# Editing a minibinder against deoxycytidylate deaminase

Target, deoxycytidylate deaminase: MNRPDIDTYYSLMSLLAATRGTCPRRQVGCVLVDRNNRVLSIGYNGTPPGMPHCTDEPCAGAECPSGEGLDKCEATHAEQSALIACRDIHSIHTAYVTTSPCIHCIKLLLQTACKRIVFNQDYPHADVSRKLWEKAGRSWHHFEMDI

Starting binder, 94 residues: GFDEAAERFMELFKEALAHAKNKKQRRQAFKRIARIFRKMAKDADDETREEMEEALEKAEKKDAESDDDDDFEDLFEAFKAMIEAAFRNIFEDG

The site centers on a target helix running through I6, Y9, L12, M13, L16 and R20. Around it lie the target's N terminus, a loop and strand from N37 to I42, and its C-terminal tail. Binder helices 1, 2 and 4 face this surface. All structures and binding outcomes here come from computation, not experiment. Each mutant is compared with the baseline, the best design so far.

## Helix 4 and the edges of the site

Binder F13 grazes target L16, and binder A86 rests on target Y9. What do F13Y and A86L do together?

Result: The pair is predicted to be harmful, and the mutant has no reliable pose. The added hydroxyl or the branched leucine may fit badly, but their effects cannot be separated.

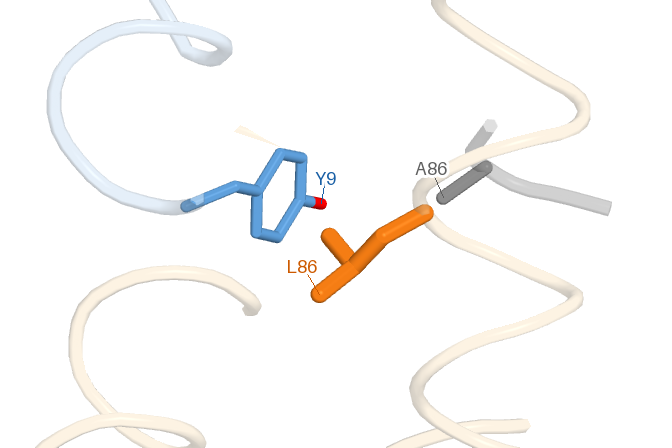
A86L beside target Y9, overlaid on the earlier pose, with the old side chain gray, the new one orange and target residues blue. The close-ups each come from a single predicted structure, whose polar contacts are dashed; the text counts only contacts that most of the models share.

Binder E4 makes no lasting target contact, while F91 lies against target N37. How do E4V and F91L fare?

Result: They are predicted to be harmless but bring no gain, so the baseline stays. V4 remains unengaged and L91 still meets N37, suggesting that this contact needs no aromatic ring.

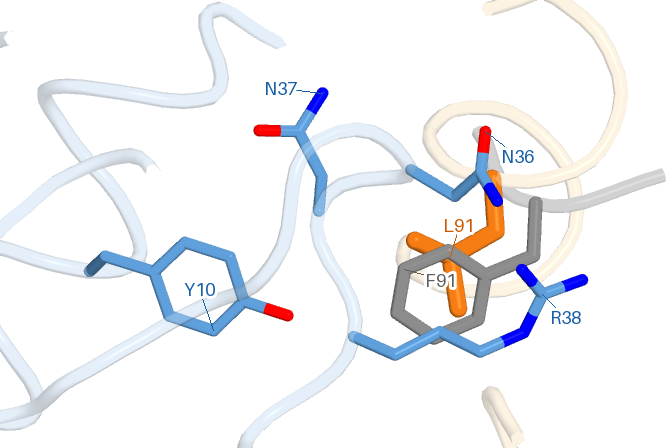
F91L with target Y10, N36, N37 and R38.

Binder H19 brushes target R20, K39 lies on target I147, N89 has no steady partner, and I90 covers target I6 and Y9. What follows from H19Q, K39A, N89A and I90F?

Result: This mutant is a better predicted binder and becomes the baseline, with all four edits. Q19 settles against target R20, A39 meets target L12, and A89 just reaches target P4. F90 lies on target P4, I6 and N37. Closer packing at several places may explain the gain, though no edit can be credited alone.

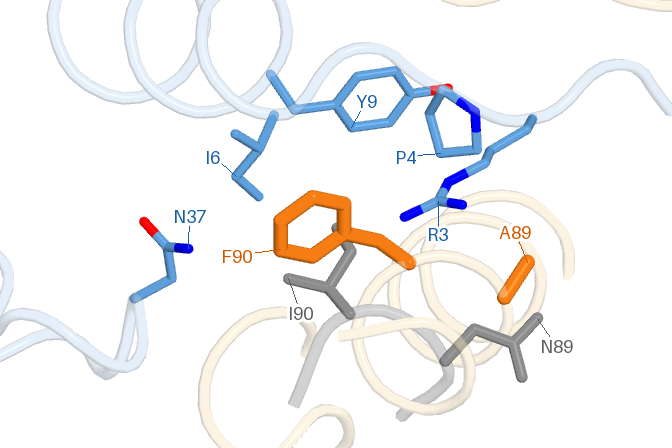
I90F and N89A with target R3, P4, I6, Y9 and N37.

Binder R35, on helix 2, only skims target I147. Does R35K, which keeps the charge, matter?

Result: The edit is predicted to be harmful and is dropped. Yet binder K35 and A39 both press against target I147, and binder D45 reaches target M1. These added contacts do not explain the decline.

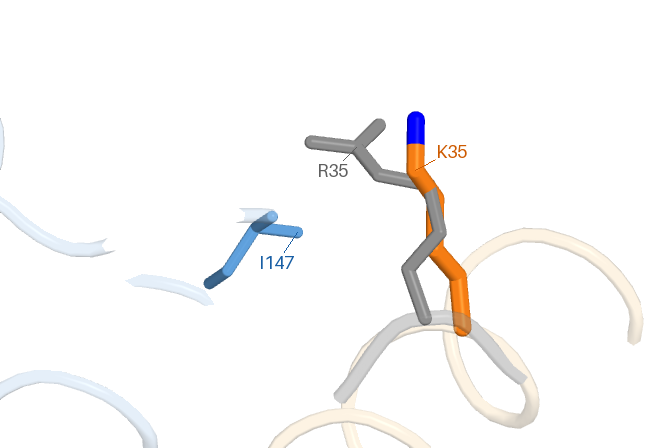
R35K beside target I147.

## The faces along the target helix

Binder F9 covers target M13 and L16, and K21 forms a salt bridge with target D56. On helix 4, F87 contacts target I6, Y9 and Y10, and F91 meets target N37. What happens with F9M, K21I, F87W and F91M?

Result: The mutant is a far poorer predicted binder, with no dependable placement. Isoleucine cannot keep the salt bridge, and three aromatic contacts are reshaped at once. Any of these could be responsible.

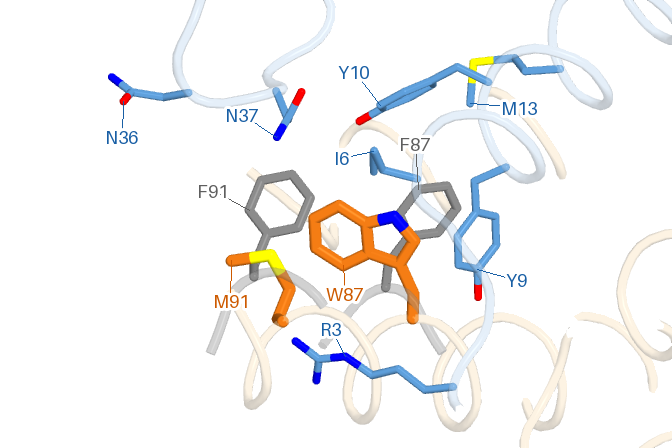
F87W and F91M with target R3, I6, Y9, Y10, M13, N36 and N37.

Binder F13 grazes target L16, E15 forms a salt bridge with target R20, I36 sits on target L12, L15 and L16, and D43 has no steady partner. What is the effect of F13I, E15D, I36M and D43N?

Result: The set is predicted to be very harmful, leaving the pose uncertain. The shorter aspartate may fall short of R20, or methionine may suit the leucine patch less well; neither is tested alone.

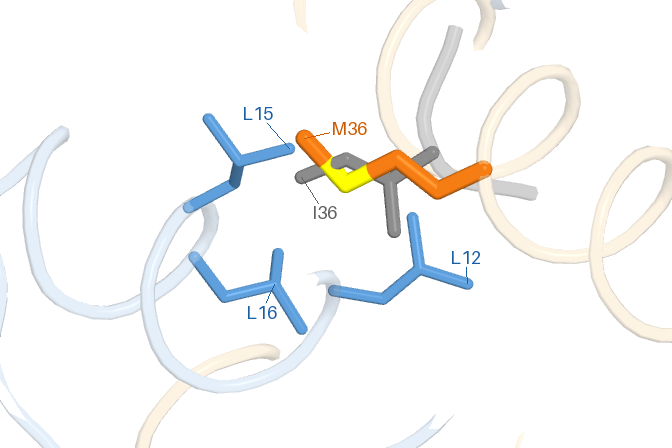
I36M with target L12, L15 and L16.

Binder I33, on helix 2, lightly touches target L16. What does the larger ring of I33F do?

Result: This single edit gives a far poorer predicted binder with no trustworthy pose. Light contact need not mean spare room: the ring probably crowds L16 or the binder's own helices.

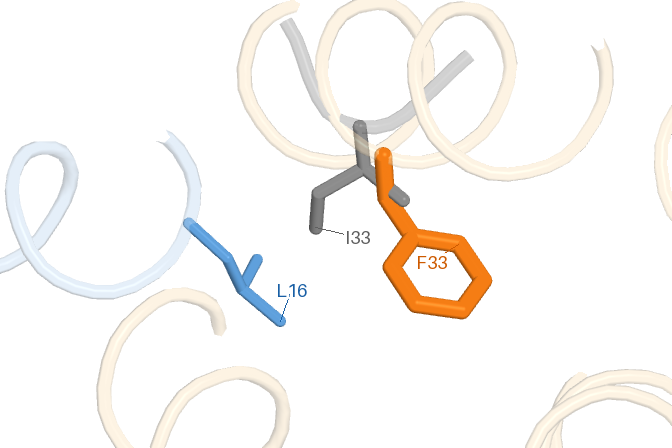
I33F beside target L16.

Binder R8 lies against target I42, and binder L12 against target L16, A17 and I42. How do R8T and L12M compare?

Result: Together they are predicted to be harmful. T8 keeps I42, while M12 keeps A17 and I42 but loses L16. Thinner coverage of that leucine is a plausible cause, although shortening the arginine may also contribute.

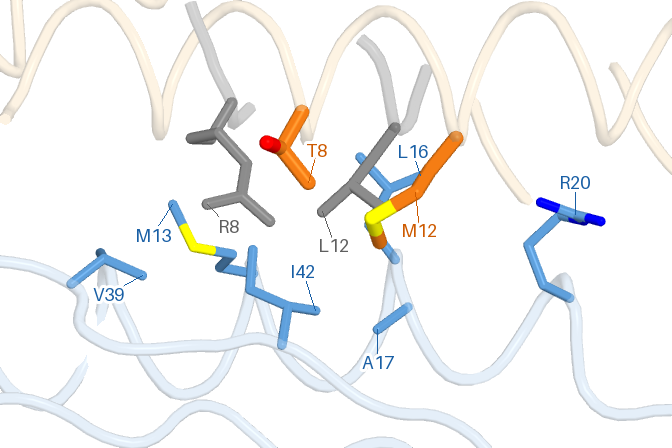
L12M and R8T with target M13, L16, A17, R20, V39 and I42.

Binder F9 rests on target M13 and L16. What comes of enlarging it with F9W?

Result: The mutant is a poorer predicted binder and is set aside. W9 covers target Y9, L12, M13 and L16 and hydrogen bonds to Y9. However, binder A86 loses target Y9, and F87 loses target Y10. In this baseline, the indole seems to gain its contacts at the expense of helix 4.

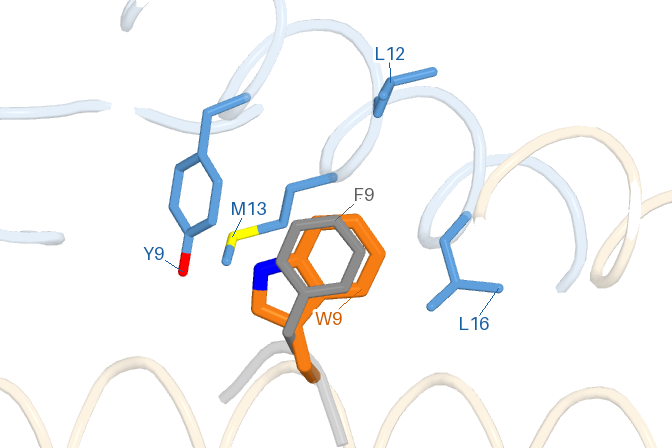
F9W with target Y9, L12, M13 and L16.

Binder E92, in the loop after helix 4, has no steady target contact. Does E92G make a difference?

Result: On this baseline it is predicted to be very harmful, and no convincing pose emerges. The contacts offer no explanation. Glycine's flexibility might change how the end of helix 4 sits.

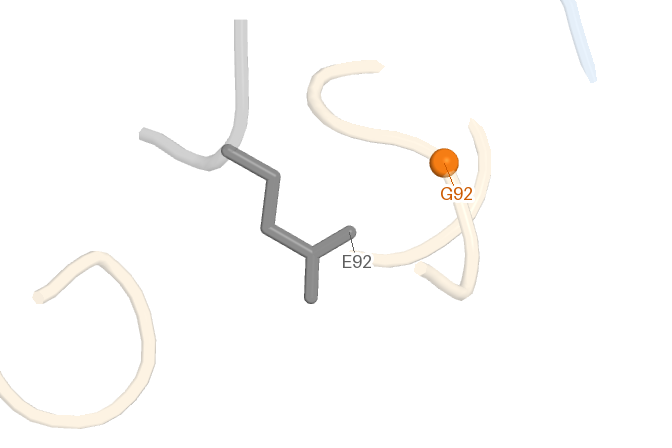
E92G overlaid on the earlier pose, with no target residue close enough to draw.

Binder A16, on helix 1, just touches target T19 and R20. How does A16D fare next to that arginine?

Result: It yields a far poorer predicted binder that cannot be placed reliably. Despite the nearby positive charge, a carboxylate here probably lacks room or loses too much contact with water. Aspartate also favors helices less than alanine does.

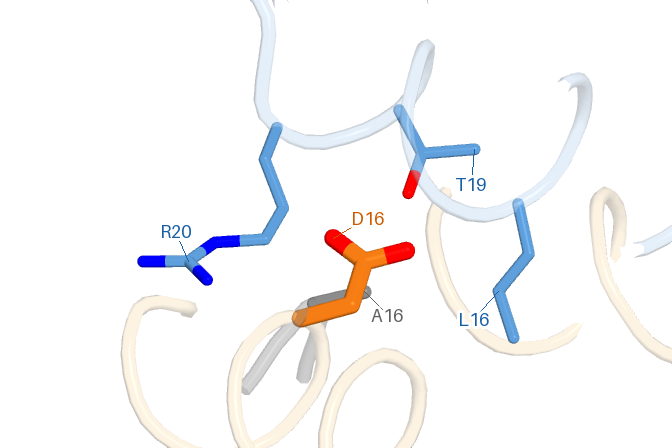
A16D overlaid on the earlier pose, with target L16, T19 and R20.

Binder L12 contacts target L16, A17 and I42. On helix 2, A29 has no steady partner, R32 lies on target T19, and R35 skims target I147. What do L12Q, A29L, R32K and R35K do?

Result: They are predicted to be very harmful, with no clear pose. A polar amide on a hydrophobic patch is a likely cost, but the set also includes R35K, already unfavorable alone.

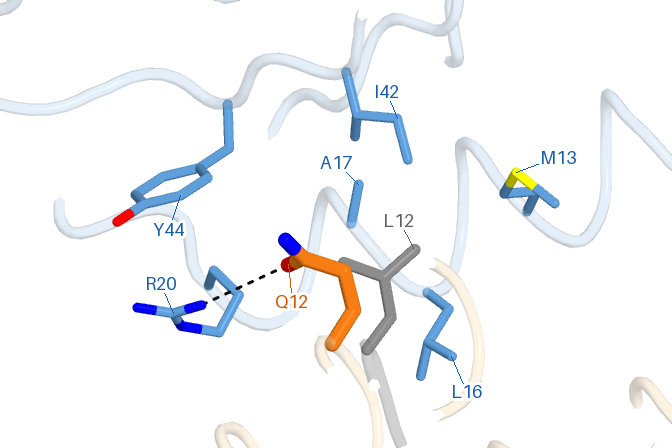
L12Q with target M13, L16, A17, R20, I42 and Y44.

## Helix 4 and the target's N terminus

Binder M40 lies on target Y9 and L12, and A86 on target Y9. What changes with M40L and A86F?

Result: The pair is predicted to be harmless, without improving on the baseline, and is not kept. L40 retains both partners, F86 spreads over target P4, D5, I6 and Y9, and binder F91 gains target R38. Position 86 can apparently hold a large residue here, so size alone is unlikely to explain the A86L mutant.

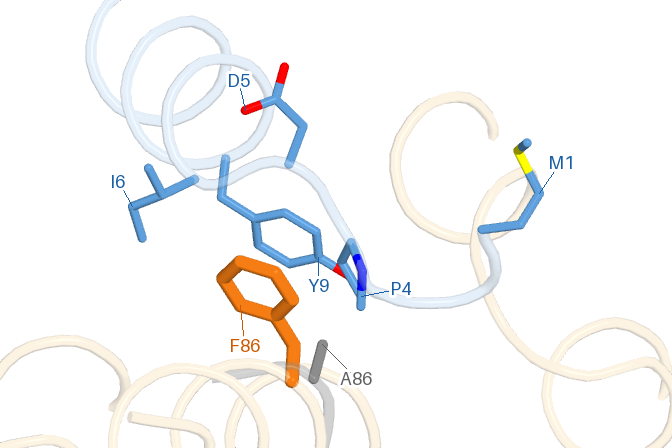
A86F with target M1, P4, D5, I6 and Y9.

Binder F87 covers target I6, Y9 and Y10, while E92 has no lasting partner. What happens when F87N accompanies E92G?

Result: The combination is predicted to be helpful, and both edits enter the baseline. N87 hydrogen bonds to target Y9, and G92 brushes target R3. Binder A5 gains target Y9, while D43 hydrogen bonds to target T8 and F90 also reaches it. Binder A86 leaves target Y9, and F91 leaves target N37.

Since E92G alone fares badly on the same baseline, F87N makes the difference, perhaps by letting helix 4 reseat. Whether it would help without G92 is untested.

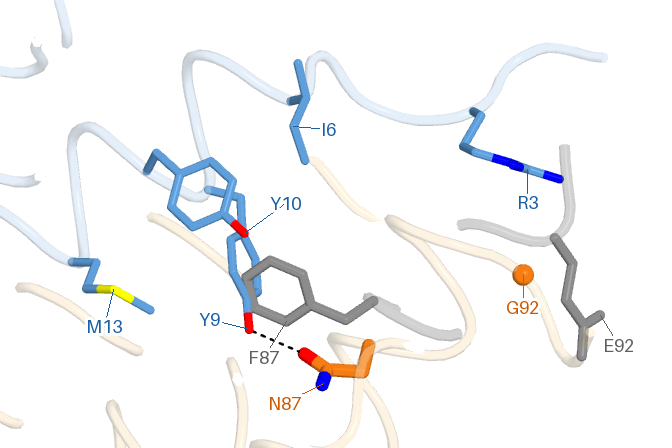
F87N and E92G with target R3, I6, Y9, Y10 and M13.

## Helix 1 around target Y9

Binder F9 now touches target Y9, L12, M13 and L16, and E15 keeps its salt bridge with target R20. What do F9K and E15Q do?

Result: The mutant is a far poorer predicted binder, and its pose is unresolved. Lysine brings charge to a hydrophobic surface, and glutamine removes the charge that pairs with R20. Either could account for the loss.

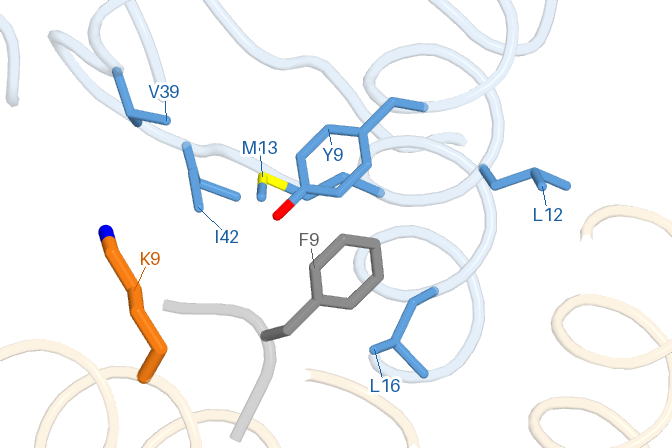
F9K overlaid on the earlier pose, with target Y9, L12, M13, L16, V39 and I42.

With N87 and G92 in place, binder F9 spans target Y9, L12, M13 and L16. How does F9W fare here?

Result: It is predicted to be very helpful and joins the baseline. W9 keeps all four partners and hydrogen bonds to target Y9, while binder R8 gains target M13. The tryptophan's contacts match those of its earlier appearance, but this time helix 4 loses nothing. Replacing the bulky F87 has probably made room for the indole.

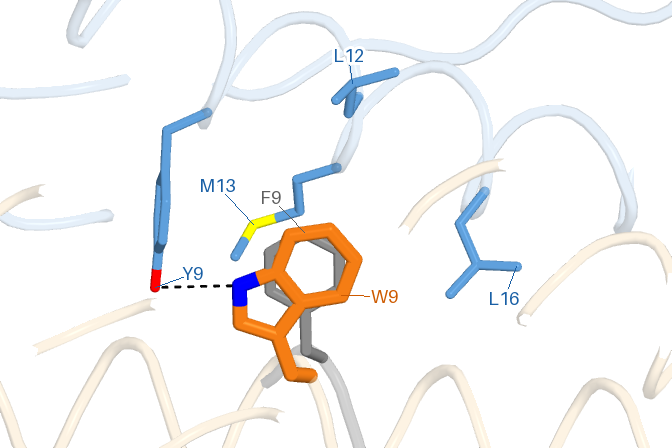
F9W with target Y9, L12, M13 and L16.

Binder A5 rests on target Y9, and F13 on target L16. What follows from A5Q and F13M?

Result: Predicted binding is about unchanged, and the baseline stays. Q5 adds target R38 and V39 and a hydrogen bond to target Y10, and binder L12 gains target I42. Meanwhile M13 of the binder only grazes target L16, R8 loses target M13, and K42 loses its hydrogen bond to the backbone of target D146. Gains and losses may cancel.

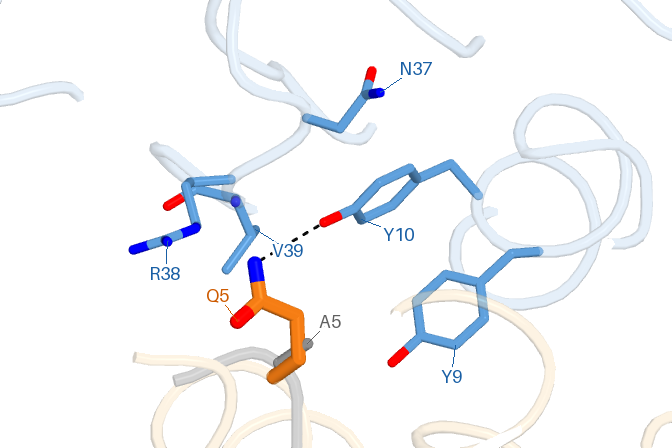
A5Q with target Y9, Y10, N37, R38 and V39.

What does A5Q do alone, replacing the alanine on target Y9 while binder F13 stays?

Result: It is predicted to be harmless, with no real gain, and is not kept. Q5 contacts target Y9, Y10, R38 and V39 and hydrogen bonds to Y10 and the N37 backbone, while binder R8 again loses target M13. The new bonds may merely replace bonds to water. The similar outcomes suggest that F13M also has little effect.

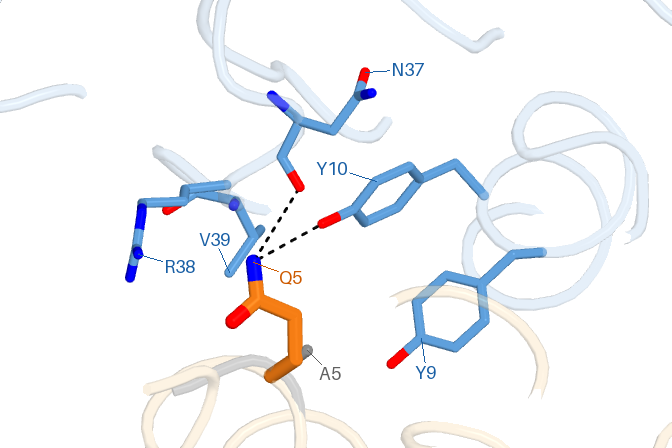
A5Q, made alone, with target Y9, Y10, N37, R38 and V39.

## The whole interface

The best design carries F9W, H19Q, K39A, F87N, N89A, I90F and E92G. It is a far better predicted binder than the start, and its interface is modelled with confidence.

Final binder: GFDEAAERWMELFKEALAQAKNKKQRRQAFKRIARIFRAMAKDADDETREEMEEALEKAEKKDAESDDDDDFEDLFEAFKAMIEAANRAFFGDG

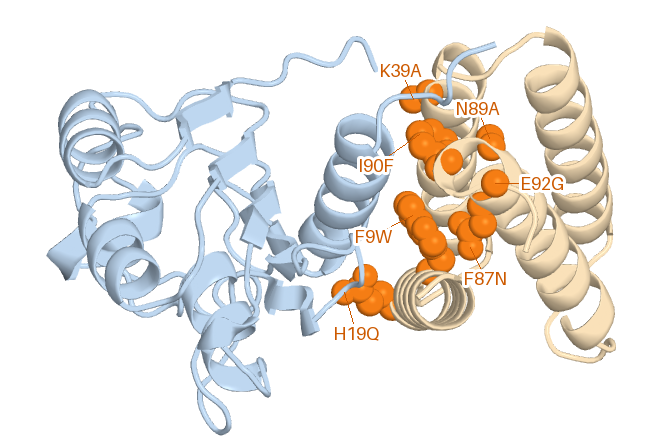
The final complex, with the target pale blue, the binder pale orange and side chains that differ from the start as orange spheres.

The predictions favor hydrophobic coverage of target Y9, L12, M13 and L16, supplied by binder W9, L12, F13, I36 and M40. Target Y9 also takes hydrogen bonds from binder W9 and N87. Tryptophan at position 9 is favored with N87 and G92 present, and disfavored with F87 and E92.

At one end of the site, binder F90 and F91 cover target I6 and its neighbors, while D43 hydrogen bonds to target T8 and the D5 backbone. At the other, binder E15 and Q19 meet target R20, and every mutant that alters E15 is a poorer predicted binder, though each carries other edits.

The predictions argue against phenylalanine at binder position 33, aspartate at 16, lysine at 35, and glycine at 92 while F87 remains. Less directly, they discourage lysine at 9 and glutamine at 12, where the target offers hydrophobic surface. Extra contacts from positions 5 and 86 bring no predicted gain in the mutants tried.